# Side-chain replacements in a minibinder against ThiS

## The target and its site

ThiS is a small sulfur-carrier protein of thiamine biosynthesis, and the form studied here came from Streptomycetaceae. It was paired with a helical minibinder of 92 residues.

Target sequence: MIIVCAGSLLRFADYRREIPVDAPTVRAALAHLAREHPALGAVLLDDRGALRRHHRLLRGGDLLTDDGLDLPVADRDRVEILTSISGG

Starting binder sequence: LSALFYRILEFVRRGPPAAHEFRLEVLRNYPAEEIIEVADLIISGRTPPVSPGMLQFVFDASYELVAMAKERGDTKSAERYFRYAQRLELLQ

The predicted pose of the binder on its target:
Amino acid sequence: MIIVCAGSLLRFADYRREIPVDAPTVRAALAHLAREHPALGAVLLDDRGALRRHHRLLRGGDLLTDDGLDLPVADRDRVEILTSISGG
Amino acid sequence: LSALFYRILEFVRRGPPAAHEFRLEVLRNYPAEEIIEVADLIISGRTPPVSPGMLQFVFDASYELVAMAKERGDTKSAERYFRYAQRLELLQ
């Protein structure tokens, strides 16, 4: 699958918009991403490895729910990270 | 103030998904210099007080400009845009 970074998150991803990750689920991909990019992982995940509430994930233009994080992913699946700083 | 400044305000007011889509449109259709001019006006204090959403929009756009410049090998532009992004961060 491909994780897509945008906006200010790019500074933590070596300015790469698309990061290919070989993982069976989105949750596993985020864990793998955090190991490969520790600074990005610290911004995205709390100390239990859960996605921080300020971030949202889009898959095919649709927001992923928590249940969607454990569904199987295909190699062509793209998940975009949105960062929302306080409903502002 | 530029027309772009007021258009950003409009989409930021609609919320984060609308702002996200408009940022992609702005990066595709507006010259980088017009985007940087908005950043410069905010940094120099020549705008009305801007919302956190407006700061976030311009901050995110500045980093997108850095990434685009790096991708095309334009290190001078990338460094210049990065300086604007850093100054916007100090306002947050």
């Amino acid at each position: 699958m491909i994780i897509v970074c945008a906006g200010s998150l790019l500074r933590f991803a070596d300015y790469r918009r698309e990061i290919p990750v070989d993982a069976p689920t989105v949750r596993a991909a985020l864990a793998h991403l955090a190991r490969e990019h520790p600074a990005l992982g610290a911004v995205l995940l709390d100390d239990r490895g859960a996605l921080r509430r300020h971030h949202r994930l889009l898959r095919g233009g649709d927001l992923l729910t928590d249940d969607g994080l454990d569904l199987p992913v295909a190699d062509r699946d793209r998940v975009e990270i949105l960062t929302s700083i306080s409903g502002g | 103030l530029s027309a772009l400044f007021y258009r950003i305000l409009e989409f930021v007011r609609r919320g984060p998904p609308a702002a996200h889509e408009f940022r992609l449109e702005v990066l595709r259709n507006y010259p980088a210099e017009e985007i940087i001019e908005v950043a410069d006006l905010i940094i120099s204090g020549r705008t009305p007080p801007v919302s956190p959403g407006m700061l976030q929009f311009v901050f995110d756009a500045s980093y997108e400009l850095v990434a685009m410049a790096k991708e095309r090998g334009d290190t001078k532009s990338a460094e210049r845009y990065f300086r604007y992004a850093q100054r916007l961060e100090l306002l947050q």

One part of the target site comprised the helical residues S8, L10 and R11 and the loop residues A6, G7, Y15 and R17. The other comprised the strand residues L58, E80, I81 and L82, followed by a loop carrying S84 and I85. The binder faced this surface with helices 2, 4 and 5.

All structures and binding effects were predicted by computation, and none was measured experimentally. Each variant was made from the running best, initially the starting design, and compared with it.

## Around target Y15 and R11

The first variant, K70F, replaced a lysine of binder helix 4 that lay against target Y15. It underperformed the running best by a wide margin in silico. No reliable pose was obtained, leaving the cause uncertain, although a rigid phenyl ring may have fitted poorly where a flexible, charged chain had been.

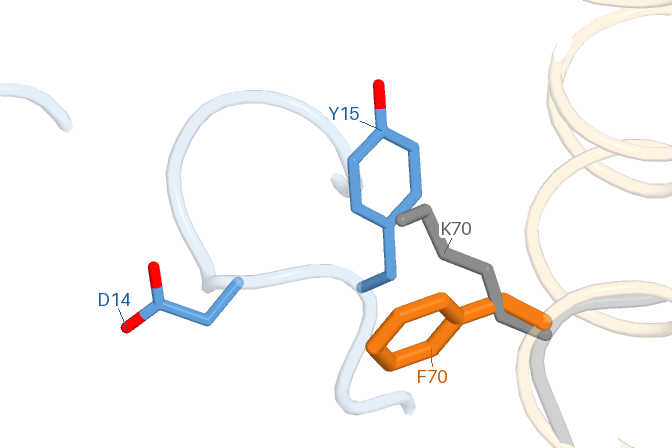
K70F laid onto the earlier design's pose near target D14 and Y15, with the old side chain gray, the new one orange and target residues blue. In every panel, a dashed line is a polar contact in that particular model; the text follows the consensus of the predictions, so the two can differ.

In binder helix 5, E89W replaced a glutamate that formed a salt bridge with target R11. The calculation strongly disfavored this variant and could not place it with confidence. Loss of the charge pair was a plausible cause, perhaps compounded by the bulk of tryptophan.

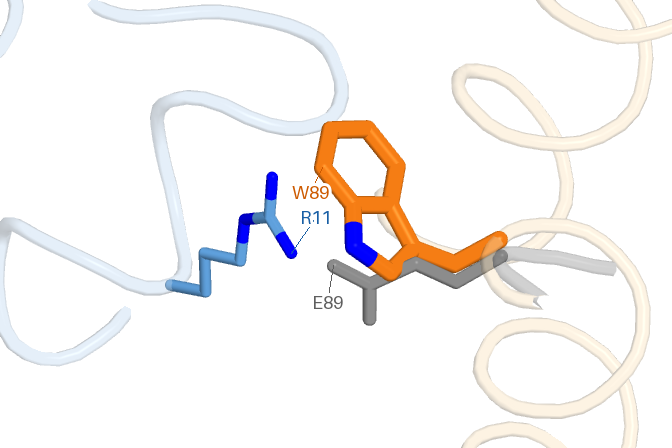
E89W laid onto the earlier design's pose, with target R11.

## Helix 4 and the target loops

Binder Q56, which rested on target I85, was enlarged in Q56W. The replacement was predicted to be tolerated, without advantage, and was not kept. The tryptophan reached target T83 as well as I85, and binder P16 met target S84, but the extra contact brought no evident benefit.

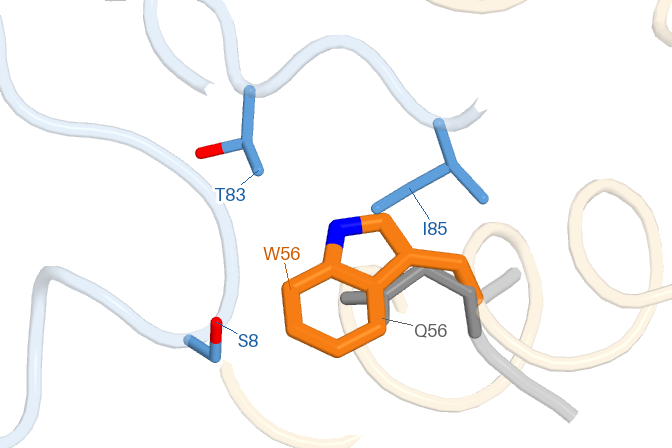
Q56W with target S8, T83 and I85.

E64D shortened a binder glutamate that lay against target A6, G7 and L10, hydrogen-bonded to the G7 backbone and formed a salt bridge with R17. The variant was predicted to improve binding and became the running best. The aspartate only grazed A6, L10 and R17, but binder Q56 gained a hydrogen bond to the backbone of target T83 and contact with S84, while binder F59 reached target I85. The shorter acid may have let helix 4 settle more favorably along the site.

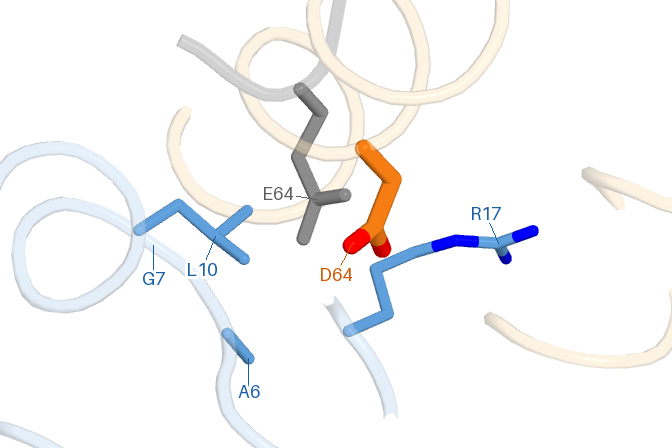
E64D with target A6, G7, L10 and R17.

## Beside target I85

In the model of the new running best, binder E89 only brushed target I85. Its replacement E89T was expected to reduce affinity and was set aside. Threonine made no persistent target contact. So marginal a lost contact hardly explained the result, but the earlier pairing with target R11 suggested that the negative charge still mattered.

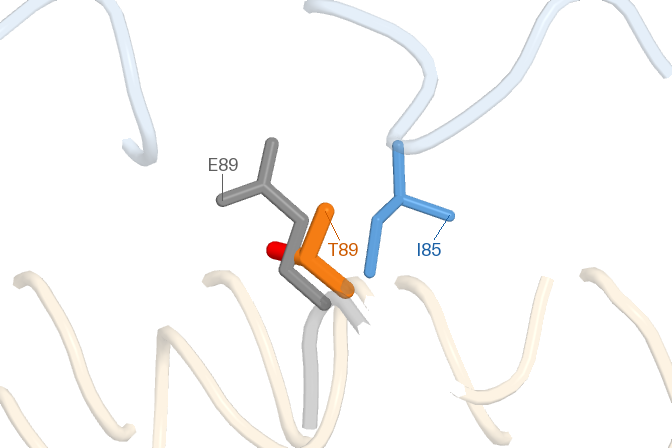
E89T with target I85.

L55G removed a helix 4 side chain that leaned on target I85. Predicted binding was essentially unchanged, and leucine was retained. Glycine had no lasting contact with the target, and binder Q56 lost its contact with target S84 and its hydrogen bonds to the T83 and I85 backbones. These loop interactions therefore appeared dispensable, which cast doubt on the Q56 contacts as the source of the gain from E64D.

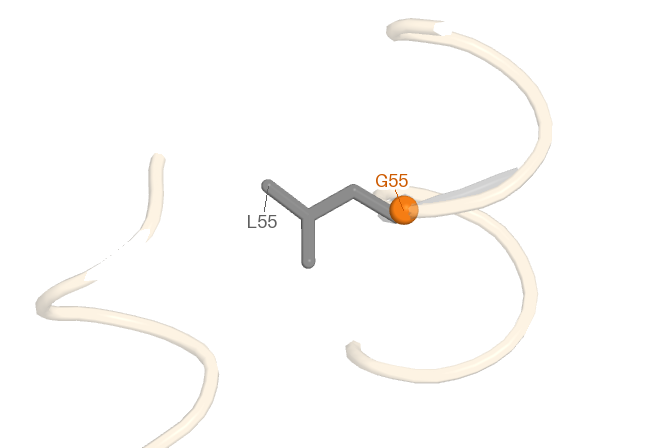
L55G, with the old binder laid onto the new pose and no target residue close enough to be drawn.

## Target E80, R17 and the C-terminal loop

R23L exchanged an arginine of binder helix 2, salt-bridged to target E80, for leucine. This was predicted to be severely damaging. The complex could not be modelled reliably, but leucine cannot pair with a carboxylate, and the loss of a positive partner for E80 was a likely cause.

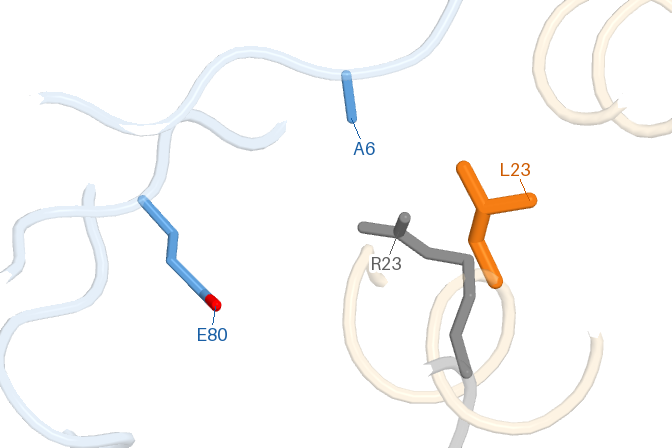
R23L with target A6 and E80.

On helix 4, E71W replaced a binder glutamate that formed an ion pair with target R17. A large reduction in affinity was expected, and the running best stood. In the absence of a trustworthy pose, it could only be inferred that a bulky, neutral ring was a poor substitute for an acid beside the arginine.

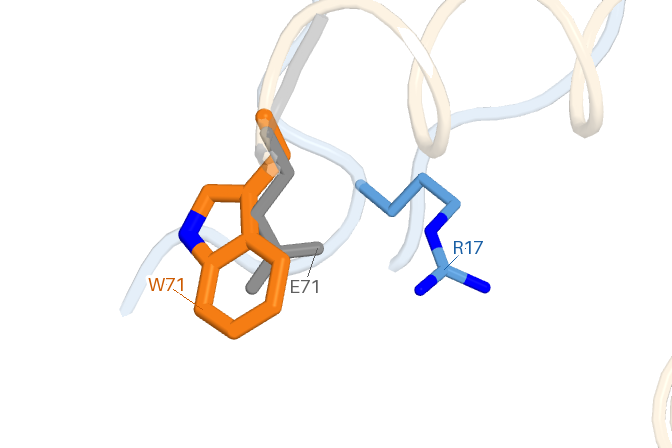
E71W laid onto the earlier design's pose, with target R17.

Q92V altered the binder's terminal residue, which touched target I85 and hydrogen-bonded to the backbone of I85 and S86. The calculation neither favored nor disfavored it, so glutamine stayed. Valine kept only the packing against I85. Hydrogen bonds between probably mobile chain ends may have been worth little in competition with water.

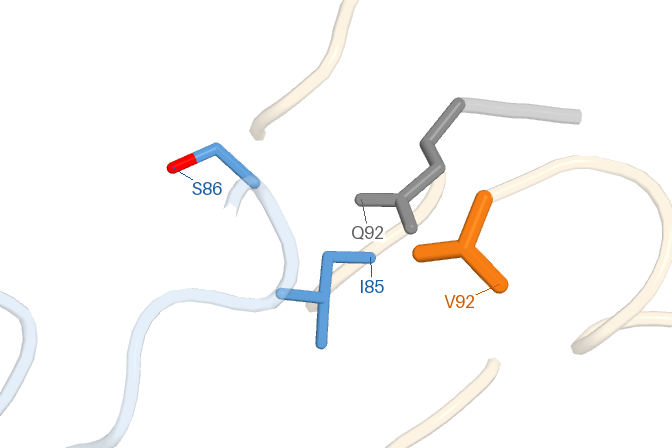
Q92V with target I85 and S86.

## Helix 2 and the target strands

P17L replaced a proline of binder helix 2 that sat against target L58. The variant outperformed the running best in silico and was carried forward. Leucine also contacted L58, and binder P16 gained contact with target S84, whereas binder Q56 lost its S84 contact and its hydrogen bonds to the target backbone. Leucine may have matched the hydrophobic strand surface better, or removing proline may have relaxed the helix.

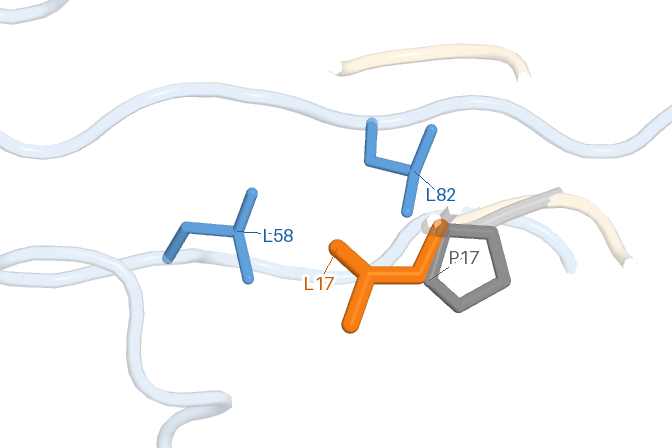
P17L, with the old binder laid onto the new pose, beside target L58 and L82.

Further along the helix, L24K changed a leucine that made only glancing contact with target E80. It was expected to enhance affinity, and the running best became E64D+P17L+L24K. The lysine lay along E80 and formed a salt bridge with it, although binder E21 now also came close to that acid. Placing a complementary charge where a hydrophobic group had faced the carboxylate probably accounted for the gain.

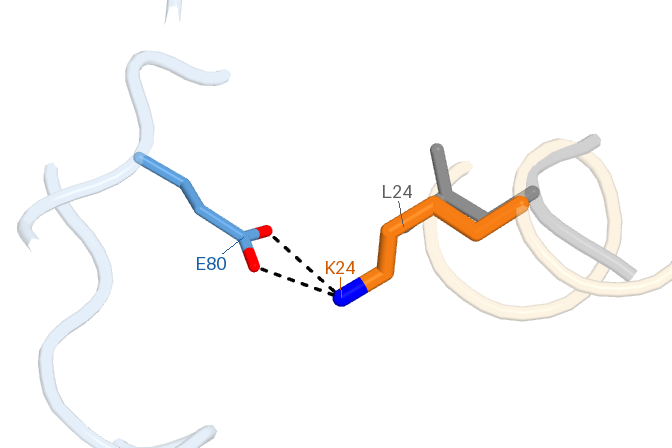
L24K with target E80.

## Acidic residues facing target R11 and E80

E89W was next made in this background, where binder E89 again formed a salt bridge with target R11. It was predicted to impair binding and was not adopted. The tryptophan found no stable partner on the target. Every replacement tried here had removed the carboxylate and underperformed, consistent with a preference for negative charge near R11.

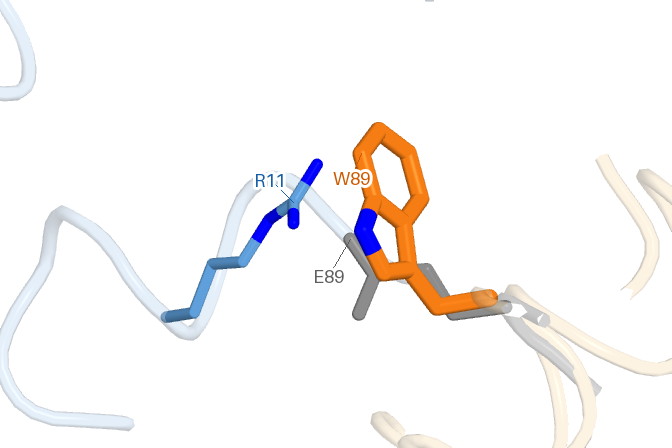
E89W with target R11.

E21A removed the binder glutamate that lay near the similarly charged target E80. The variant performed on a par with the running best in silico and was not retained. Alanine made no sustained target contact. Any repulsion relieved was presumably small, perhaps because neighboring basic residues already offset it.

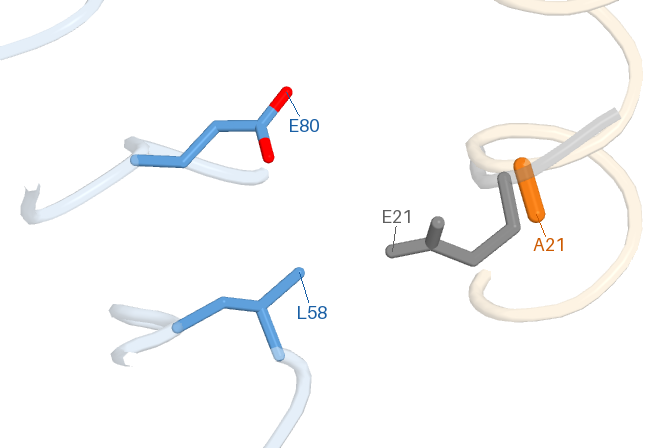
E21A with target L58 and E80.

## The target surface from G7 to Y15

Binder Y63 spanned target G7, S8, R11 and Y15, and Y63W gave it a larger ring system. The replacement was predicted to be neutral, leaving tyrosine in place. Tryptophan covered the same residues, suggesting that either aromatic face served and that the hydroxyl was not essential.

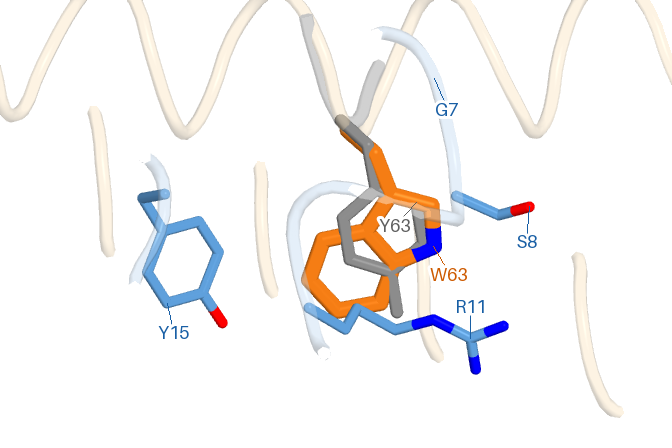
Y63W with target G7, S8, R11 and Y15.

D60L replaced a helix 4 aspartate that lay against target G7 and hydrogen-bonded to both the backbone and the side chain of S8. The variant was heavily disfavored by the calculation. Leucine still touched G7 and S8 but made no hydrogen bonds, so it probably covered polar groups without satisfying them.

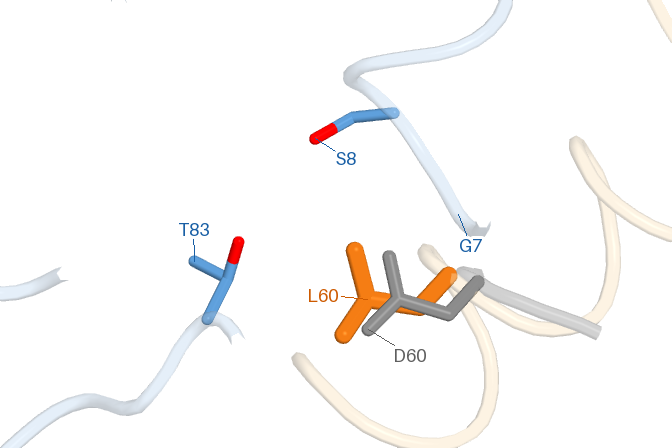
D60L with target G7, S8 and T83.

V66I added a carbon to a binder valine in contact with target Y15. Little change in affinity was expected, and valine was kept. Isoleucine met the same tyrosine, which implied room for the additional carbon but little further surface to bury.

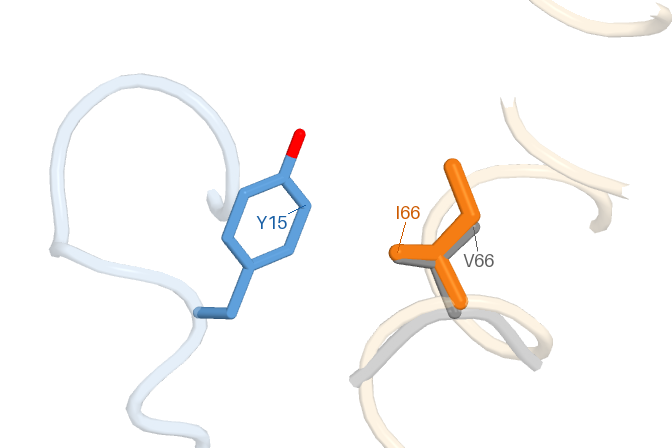
V66I with target Y15.

In helix 5, F82E replaced a binder phenylalanine that scarcely reached target Y15. Predicted binding remained about the same, and the running best was unchanged. The glutamate formed a hydrogen bond to Y15, whose value may have been cancelled by the cost of desolvating the charge.

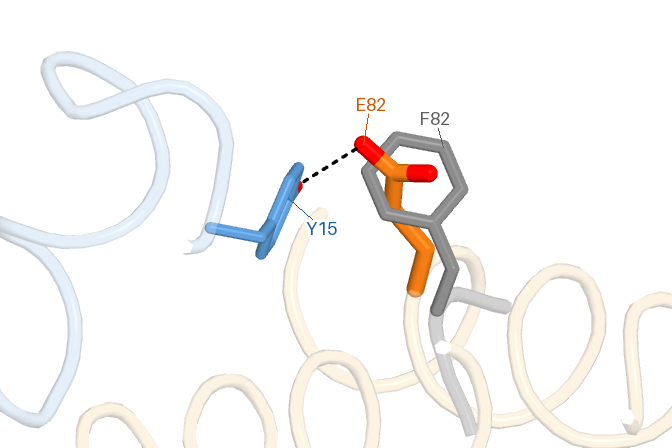
F82E with target Y15.

## The interface as a whole

The best design overall was E64D+P17L+L24K. It far outperformed the starting design in silico, and its interface was modelled with confidence.

Final binder sequence: LSALFYRILEFVRRGPLAAHEFRKEVLRNYPAEEIIEVADLIISGRTPPVSPGMLQFVFDASYDLVAMAKERGDTKSAERYFRYAQRLELLQ

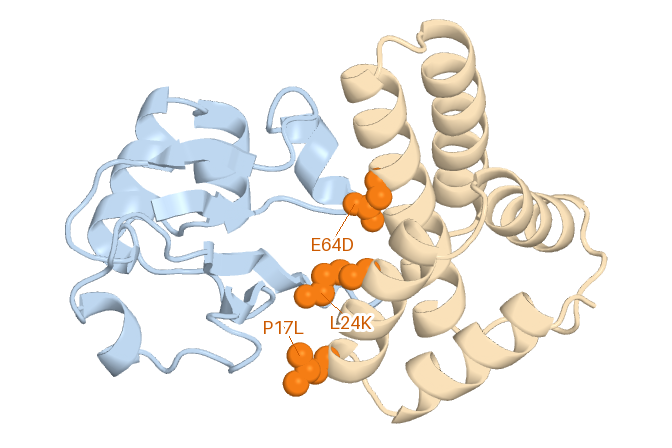
The whole final complex, with the target pale blue, the binder pale orange and the side chains that differ from the start as orange spheres.

The predictions favored a binder whose helix 4 presented short acids to target G7 and S8. Binder D60 hydrogen-bonded to S8, and D64, preferred over glutamate, bonded to the G7 backbone in the final model. Around this center they favored complementary charges: binder E71 opposite target R17, binder E89 opposite target R11, and binder R23 and K24 toward target E80. Leucine was preferred to proline at binder position 17, against target L58. Target Y15 was covered by binder Y63, V66, A67 and K70, with either aromatic residue tried acceptable at 63 and either branched residue at 66.

The calculations argued against hydrophobic replacements for the charged binder residues at 23, 60, 70, 71 and 89, and against threonine at 89. They were largely indifferent to the changes at binder positions 55, 56 and 92 along the target's C-terminal loop, and to those at 21 and 82. Overall, they favored matched charges and satisfied hydrogen-bonding groups at the center of the site over added aromatic bulk.